# A nanobody against a Dysgonomonas DUF4377 protein

The surface covered by this nanobody combines β-strands, bearing a mixture of aromatic, aliphatic and charged side chains, with neighbouring loops that present serines and exposed backbone. It belongs to a DUF4377 domain-containing protein from Dysgonomonas. All structures and binding outcomes here are computational predictions, and none comes from an assay.

Target sequence: MHKSILALLGIILFLGSCTNNKNVERLTVASDYGACVGVVPQKCLWIKAEGSDQWEFWYSDIEGFNYEPGYEYVLEVKRESVALPAADQSSIKYVLEKVISKTRKQSEGLPM

Starting nanobody: EVQLVESGGGLVQAGGSLRLSCVASGITLSNYEIAWYRQPPGNERDWVATIARFFTDYADSVKGRFTVSRDNAKNTLYLQMNSLEPEDTATYYCWDYVNKIWGQGTLVTVSS

Computed backbone of the complex, before any changes:
């Protein structure tokens, strides 16, 4: 939980400090792939960001994550900047920090 | 026909500002990762800024001066460039990572 929201409004005052877990995301990964389309039809993970009710396609690899269909996961994933990425290369690398849970179940509400 | 078209480039004095636009047609800009790159004369294309589903990030050389944003109703990505320096002179391109499509580029020239 972010303290600044306490409130309110004083948050801006702590600019420039430090801390931070801003580059760590908690993601829920659905039990089944979805059919997504990038350049061509492909399979993508379905992901919910923390606090979202919406499943969204996830097009990147998550380094260190060995996905198995049939399980719904909650992960912590770190994003790392890639210094001076080449043209056509994403500037973002996603790395598995922790598997919070791995539950055998069929995820609900996946879009068709 | 699917394409990305950048506009808003031009000649500007050092210290000035420009806003670039990247309009997609024939396709919806990905909500996953869209980026701005630039290619200075005689050099390779370099990453400038990314707007992703969960965050926005900038190259160190432009942090605090450039802001990326999007307007989904207009299917458009923007790059607001403030405090321009001669080193910002380049052709600016937008890049849709999921769809693997580049725009045609818009030239920005910053004179001293």
């Amino acid at each position: 939980m972010h303290k600044s929201i306490l409130a309110l409004l004083g948050i801006i005052l702590f600019l420039g400090s430090c801390t931070n877990n801003k580059n760590v995301e908690r993601l829920t990964v659905a039990s089944d792939y979805g059919a997504c389309v990038g350049v061509v039809p492909q399979k993508c993970l379905w992901i919910k960001a923390e606090g979202s009710d919406q499943w969204e396609f996830w097009y990147s690899d998550i380094e260190g994550f060995n996905y198995e269909p049939g399980y719904e996961y909650v992960l912590e994933v770190k994003r790392e900047s890639v210094a001076l990425p080449a043209a056509d290369q994403s500037s973002i690398k996603y790395v598995l920090e922790k598997v919070i849970s791995k539950t055998r179940k069929q995820s609900e509400g996946l879009p068709m | 026909e699917v394409q990305l078209v950048e506009s808003g480039g031009g000649l500007v004095q050092a210290g000035g500002s420009l806003r670039l636009s990247c309009v997609a047609s024939g396709i919806t800009l990905s909500n996953y990762e869209i980026a701005w790159y630039r290619q200075p004369p005689g050099n390779e294309r370099d990453w400038v800024a990314t707007i992703a589903r969960f965050f926005t990030d900038y190259a160190d050389s432009v942090k605090g001066r450039f802001t990326v944003s999007r307007d989904n109703a207009k299917n458009t990505l923007y790059l607001q460039m403030n405090s321009l320096e001669p080193e910002d002179t380049a052709t600016y391109y937008c890049w849709d990572y999921v769809n693997k499509i580049w725009g045609q580029g818009t030239l920005v020239t910053v004179s001293s």

Residues are numbered sequentially along each chain, without an antibody numbering scheme. At the outset, the binder's CDR1 met the target around Trp58 to Ser60 and Ser90, CDR2 lay mainly across the strands, and CDR3 reached the loops. Each candidate was compared with its parent, the best design up to that point.

## 1. I34L + N99R

Predicted affinity rose with I34L + N99R, and both substitutions were carried forward. Neither isoleucine nor leucine at CDR1 position 34 made lasting contact with the target. In CDR3, Asn99 had grazed the target's Gly38 and Val39, and the longer arginine also brushed Val37. Such light contacts did not explain the gain or show which substitution supplied it.

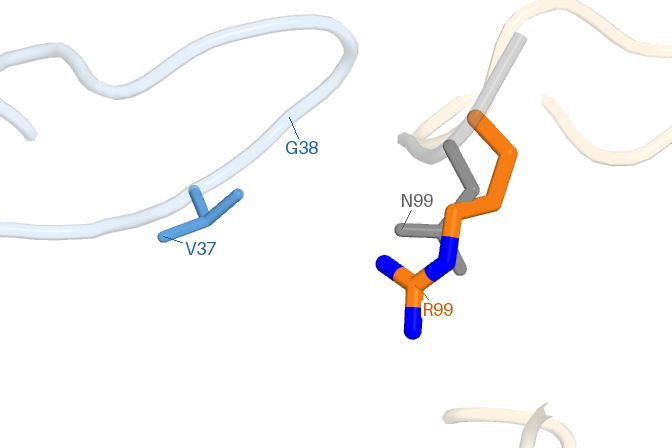
N99R beside the target's Val37 and Gly38, with the old side chain in gray, the new one in orange and target residues in blue. Each close-up shows one of several predicted models, with close polar atoms joined by dashes; some don't hold up in repeat predictions, and the text doesn't count them.

## 2. F55V + D57E

The CDR2 pair F55V + D57E left predicted affinity about level, so the parent stayed. Valine retained the phenylalanine's contacts with the target's Arg79 and Ile92, while glutamate preserved the aspartate's hydrogen bond to target Ser81. Elsewhere, the binder's Tyr37 gained backbone hydrogen bonds and its Glu33 lost some contacts. Retaining hydrophobic and acidic character apparently sufficed here.

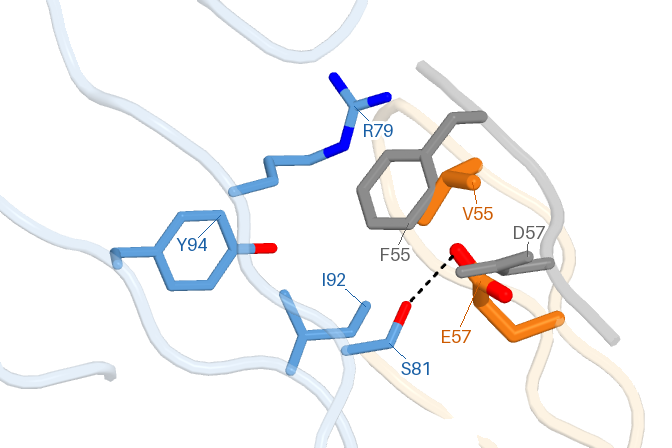
F55V and D57E with the target's Arg79, Ser81, Ile92 and Tyr94.

## 3. E33R + D57S

With E33R + D57S, predicted affinity fell sharply. In the parent, Glu33 of CDR1 hydrogen-bonded to the target's Ser90 and Ser91, and Asp57 of CDR2 to target Ser81. The candidate could not be placed reliably. Replacing a hydrogen-bond acceptor with a long, positively charged donor plausibly disrupted the serine contacts, although position 57 lost its carboxylate too.

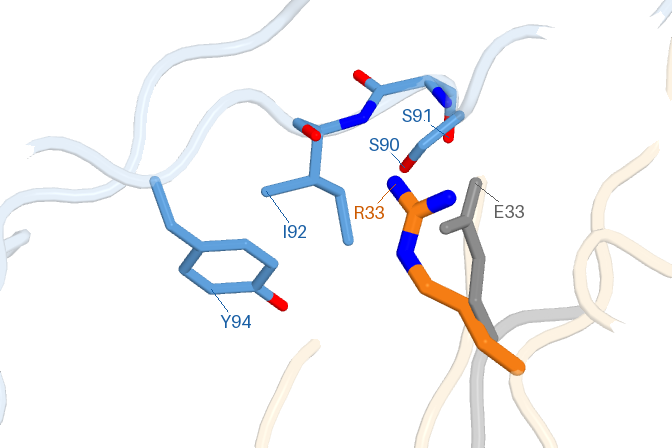
E33R, laid onto the parent's pose, near the target's Ser90, Ser91 and Ile92.

## 4. Y32N + F55S

Y32N + F55S lowered predicted affinity. Tyr32 in CDR1 had rested against the target's Trp58 and Tyr59 and hydrogen-bonded to Tyr59 and Ser60, whereas asparagine only skimmed Tyr59. Serine at binder position 55 still met target Arg79 but no longer Ile92. Both substitutions exchanged an aromatic ring for a small polar group, so either may have given up useful buried surface.

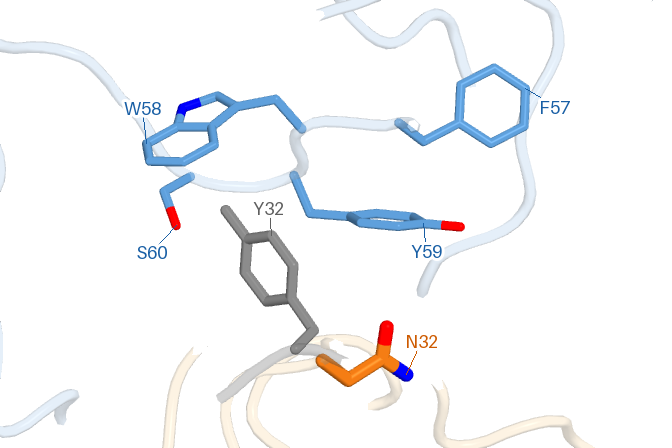
Y32N opposite the target's Phe57, Trp58, Tyr59 and Ser60.

## 5. V98L

V98L alone caused a large fall in predicted affinity. The parent's Val98, in CDR3, sat against the target's Tyr59, but the leucine candidate had no dependable binding orientation. Since both residues are hydrophobic, shape was the likelier problem: leucine branches farther from the backbone and may have needed more room than this site offered.

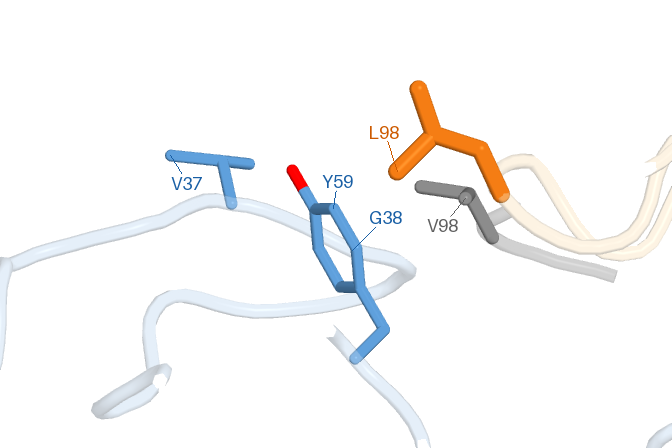
V98L among the target's Val37, Gly38 and Tyr59.

## 6. A52T + R99Q

A52T + R99Q raised predicted affinity and became the new parent. In CDR2, Ala52 had brushed the target's Ile92, and threonine brushed Tyr94 instead. In CDR3, glutamine kept only the arginine's faint contact with target Val39. The binder's Glu33 and Tyr97 also shed contacts, so the interface offered no clear explanation, and the credit belonged to the pair.

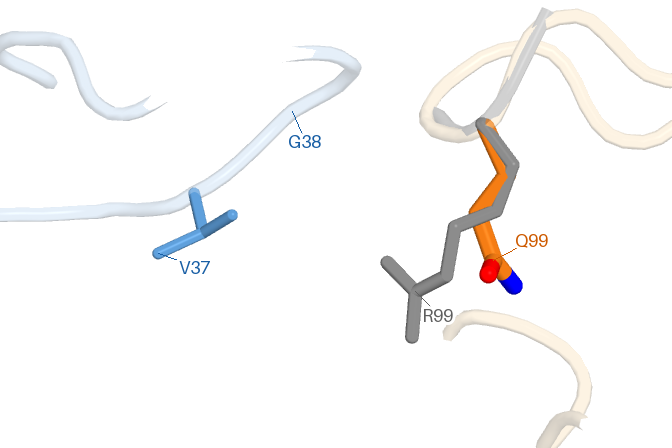
R99Q next to the target's Val37 and Gly38.

## 7. Y97D

Predicted affinity dropped steeply with Y97D. The CDR3 tyrosine had lain along the target's Gln89 and Ser90. Aspartate kept Ser90 and gained a hydrogen bond to the backbone of target Ser91, but lost Gln89, and contacts shifted across the binder's CDR1 and CDR2. The new bond was apparently a poor exchange for a broad ring against this loop.

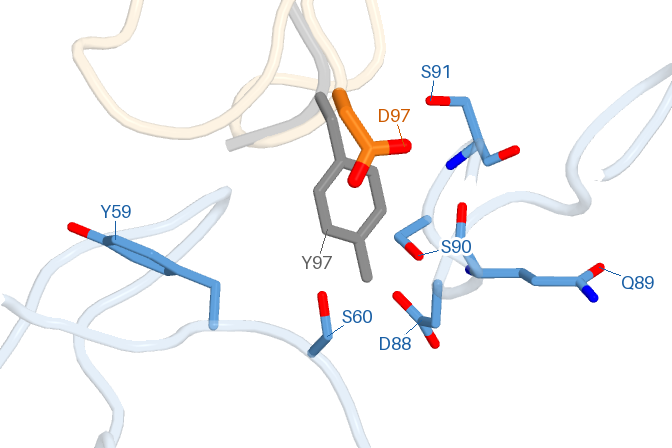
Y97D alongside the target's Asp88, Gln89, Ser90 and Ser91.

## 8. Y32P + D57L

For Y32P + D57L, predicted affinity was far below the parent's. No trustworthy complex emerged to compare with the parent, whose Tyr32 engaged the target from Trp58 to Ser60 and whose Asp57 now formed a salt bridge with target Arg79. Proline removed the ring and constrained the CDR1 backbone, while leucine removed the charge. Their effects could not be separated.

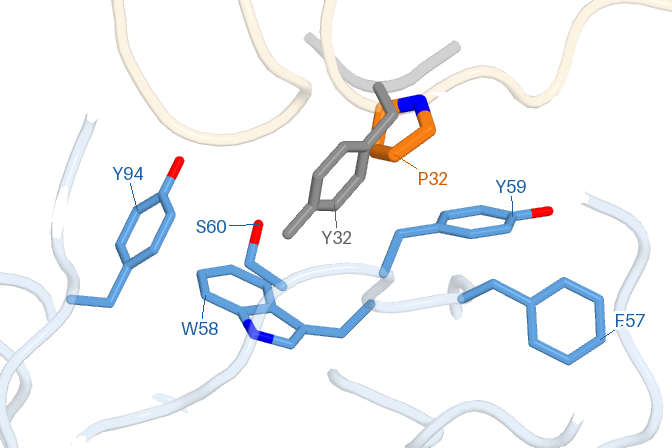
Y32P facing the target's Trp58, Tyr59 and Ser60.

## 9. R53W

The single substitution R53W brought a rise in predicted affinity and was kept. Arg53 in CDR2 had formed a salt bridge with the target's Glu56. Tryptophan gave up that bridge but still touched Glu56 and spread over target Ile47, Lys48, Ala49 and Trp58. The adjacent binder residue, Phe54, gained contact with target Glu25, although Tyr32 lost its hydrogen bond to the target's Tyr59 backbone.

The broad indole probably covered nonpolar strand surface that the arginine had left unused. An exposed salt bridge competes with water and can be worth less than such coverage.

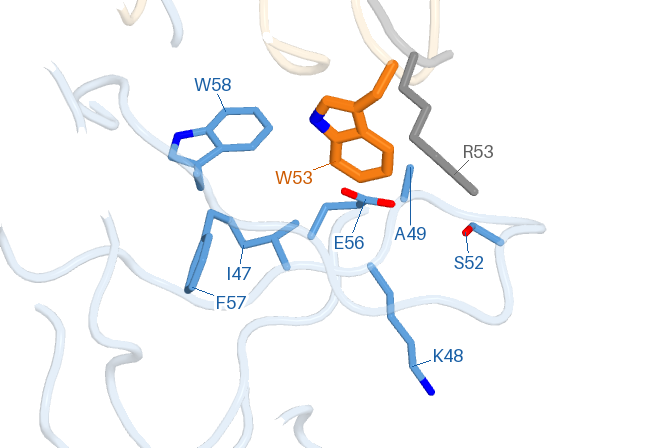
R53W with the target's Ile47, Lys48, Ala49, Glu56 and Trp58.

## 10. Y32W + T50Y

Y32W + T50Y sent predicted affinity down sharply. The parent's Tyr32 fitted along the target from Phe57 to Ser60, while Thr50 in CDR2 hydrogen-bonded to target Ser91 and touched Ile92. The candidate's placement was uncertain. Both substitutions added bulk where the partners already met, so crowding at either position was a reasonable explanation.

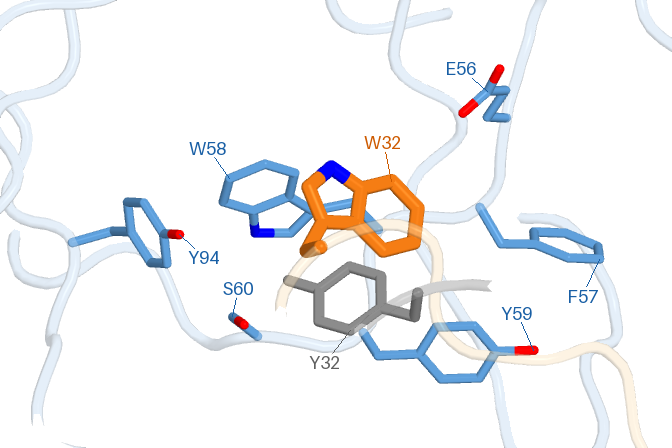
Y32W near the target's Phe57, Trp58, Tyr59 and Ser60.

## 11. Y32G + W95S

A large fall in predicted affinity followed Y32G + W95S. Glycine lost the hold that Tyr32 had on the target from Phe57 to Ser60, and serine lost the contact between Trp95 of CDR3 and target Asp88. The binder's Lys100 also came away from Asp88. Removing both rings probably left too little surface against these separate patches.

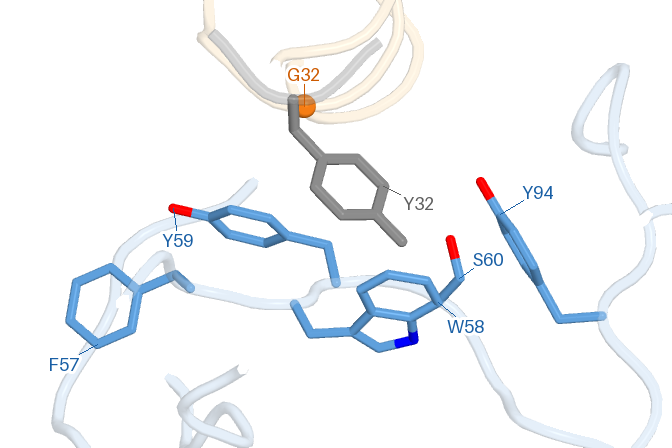
Y32G across from the target's Trp58, Tyr59 and Ser60.

## 12. N31A + D57V

Predicted affinity hardly moved with N31A + D57V, and the parent was retained. Alanine lost the marginal contact between Asn31 of CDR1 and the target's Glu56. Valine at binder position 57 gave up the salt bridge to target Arg79 and only skimmed Arg79, Ser81 and Ile92. The bridge therefore seemed dispensable, which in hindsight pointed toward E33R and Y32P in candidates 3 and 8.

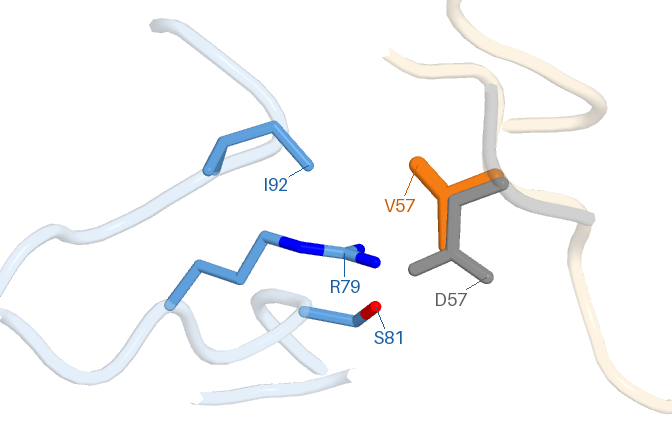
D57V beside the target's Arg79, Ser81 and Ile92.

## 13. E33Y + Y97V

E33Y + Y97V cut predicted affinity severely, and no convincing arrangement of the complex was found. The parent's Glu33 had hydrogen-bonded to the target's Ser90 and Ser91, and its Tyr97 had covered target Gln89 and Ser90. Swapping the carboxylate for a bulky ring while shrinking the tyrosine may have undermined both the polar and the shape match to the same loop.

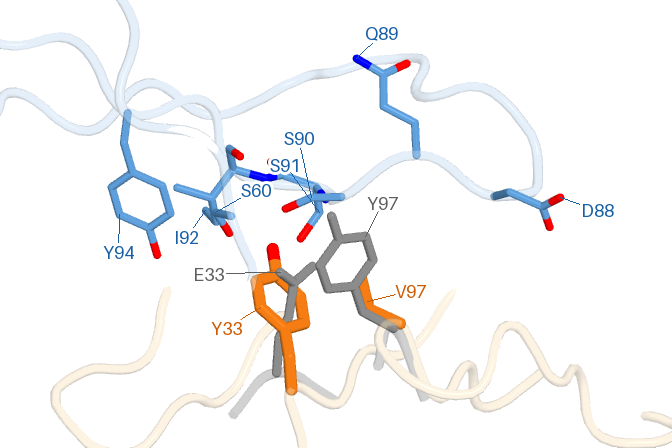
E33Y and Y97V, laid onto the parent's pose, by the target's Gln89, Ser90 and Ser91.

## 14. N31P + W53G

With N31P + W53G, predicted affinity fell. Proline lost the slight contact of Asn31 with the target's Glu56. Glycine merely grazed Glu56, vacating the patch that Trp53 had covered, although the binder's Phe54 picked up target Ile47. The result fitted the value of the indole seen in candidate 9, but proline could also have strained CDR1.

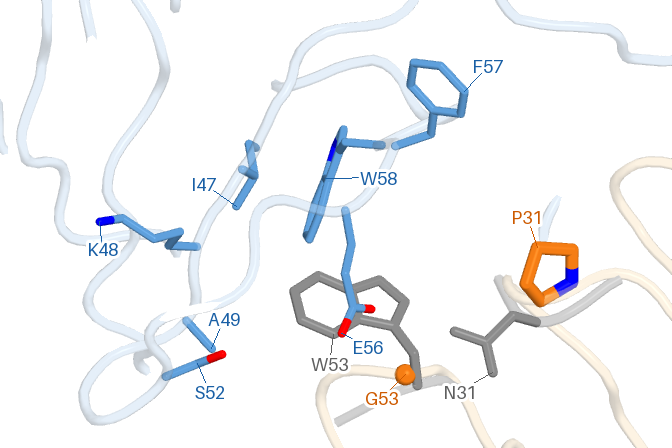
W53G and N31P with the target's Ile47, Lys48, Ala49, Glu56 and Trp58.

## 15. Y32L

On its own, Y32L produced a steep fall in predicted affinity. The tyrosine had lined the target from Phe57 to Ser60 and hydrogen-bonded to Ser60, whereas the leucine candidate could not be positioned with any assurance. Hydrophobicity alone was apparently insufficient, leaving the flat ring, its hydroxyl or both as the likely requirement.

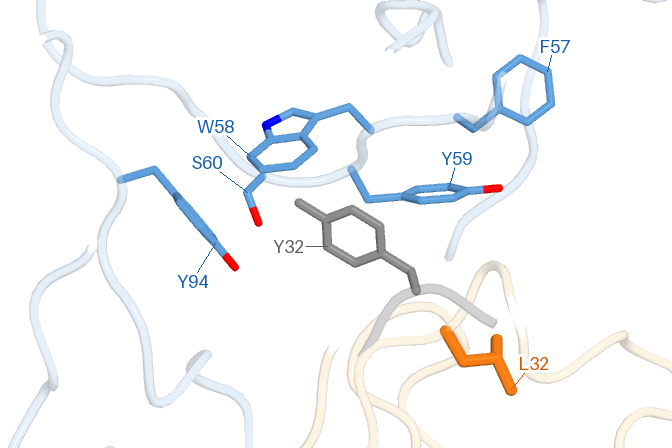
Y32L by the target's Phe57, Trp58, Tyr59 and Ser60.

## 16. Y32F + V98S

Y32F + V98S left predicted affinity essentially unchanged and did not replace the parent. Phenylalanine stayed against the target's Trp58, Tyr59 and Ser60, despite losing Phe57 and the Ser60 hydrogen bonds. Serine at binder position 98 kept target Tyr59 but lost Gly38. Unless the substitutions offset each other, the ring at 32 mattered more than its hydroxyl, and position 98 tolerated shrinking better than growing.

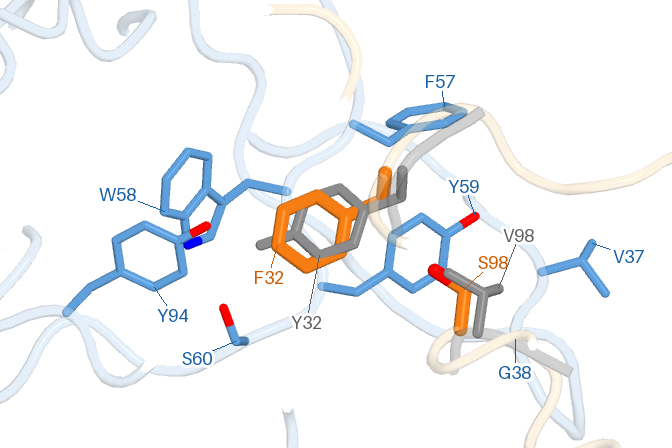
Y32F and V98S with the target's Gly38, Trp58, Tyr59 and Ser60.

## 17. Y32H

Predicted affinity fell heavily with Y32H. The tyrosine's contacts with the target from Phe57 to Ser60 gave way to a complex too uncertain to interpret. Histidine is flat and aromatic, but smaller and more polar than tyrosine or phenylalanine, which suggested that this site needed the nonpolar face of a six-membered ring.

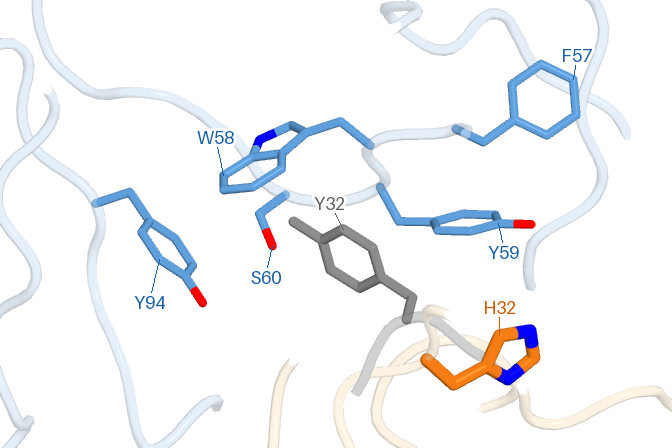
Y32H close to the target's Phe57, Trp58, Tyr59 and Ser60.

## 18. Y97H

The CDR3 substitution Y97H resulted in a large drop in predicted affinity. Histidine retained the tyrosine's contact with the target's Ser90 but lost Gln89, as aspartate had. Because histidine is usually neutral, negative charge was unlikely to be the common cause. Insufficient reach along the loop fitted both results.

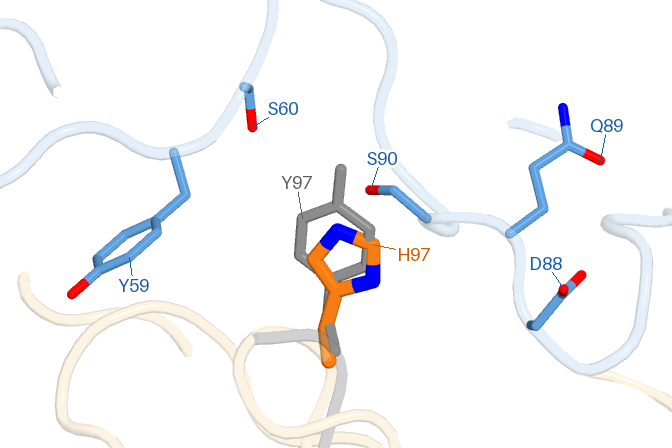
Y97H next to the target's Asp88, Gln89 and Ser90.

## 19. L34K + Y97Q

L34K + Y97Q lowered predicted affinity greatly. Glutamine also kept the target's Ser90 while losing Gln89. Lysine at binder position 34, like leucine, stayed clear of the target, but this position usually faces the nanobody core, where a charge could disturb folding. CDR3 gained hydrogen bonds to the backbone of target Gly38 and Val39, while the binder's Asp57 lost its salt bridge. Either substitution could have contributed.

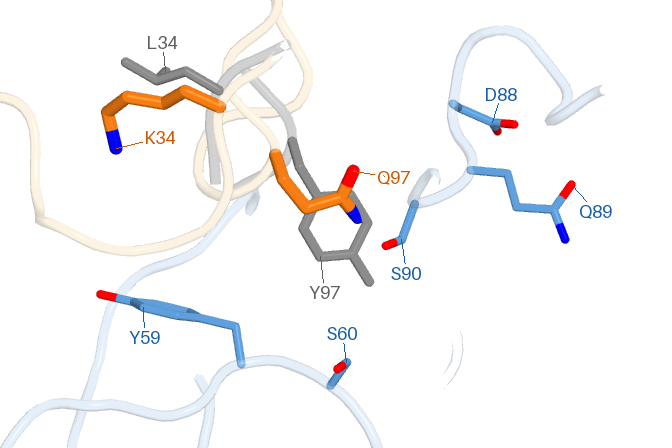
Y97Q and L34K, with the target's Asp88, Gln89 and Ser90.

## The resulting design

The best design overall was candidate 9, which differed from the start by I34L + A52T + R53W + N99Q. Its predicted affinity was far higher than the starting nanobody's, and its interface was modelled with confidence.

Final nanobody: EVQLVESGGGLVQAGGSLRLSCVASGITLSNYELAWYRQPPGNERDWVATITWFFTDYADSVKGRFTVSRDNAKNTLYLQMNSLEPEDTATYYCWDYVQKIWGQGTLVTVSS

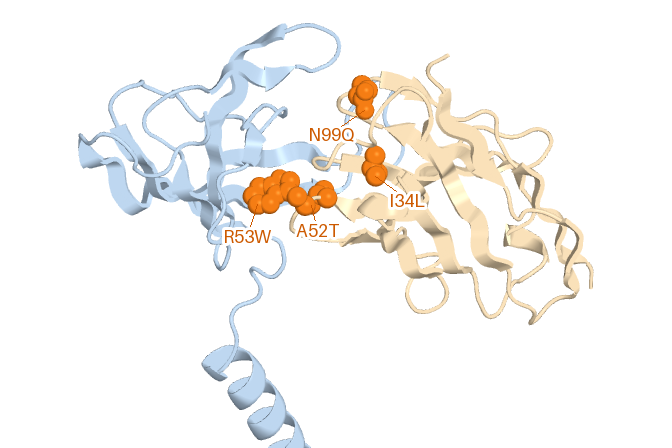
The final complex, with the target in pale blue, the binder in pale orange and side chains that differ from the start as orange spheres.

## What this target wants from a binder

The predictions favored broad aromatic coverage of the target's strands. Binder Trp53 over target Ile47, Ala49 and Trp58 outperformed a salt-bridging arginine and was the only gain traceable to a single substitution. Beside it, binder Phe54 and Phe55 extended the coverage toward target Leu27 and Tyr94.

Along the target's Trp58 to Ser60, the predictions favored tyrosine at binder position 32, with phenylalanine a plausible alternative. Nearby position 98 suited a small side chain, valine or possibly serine.

At the target's Asp88 to Ser91 loop, the preferred arrangement had binder Tyr97 against Gln89 and Ser90, with Glu33 and Thr50 hydrogen-bonding to the serines and Trp95 meeting Asp88. The evidence was strongest for Tyr97, since the others were changed only in pairs.

Binder positions 55 and 57 appeared more forgiving, each accepting valine in a paired substitution. The clearest choices to avoid, for predicted affinity, were leucine or histidine at 32, aspartate or histidine at 97, and leucine at 98.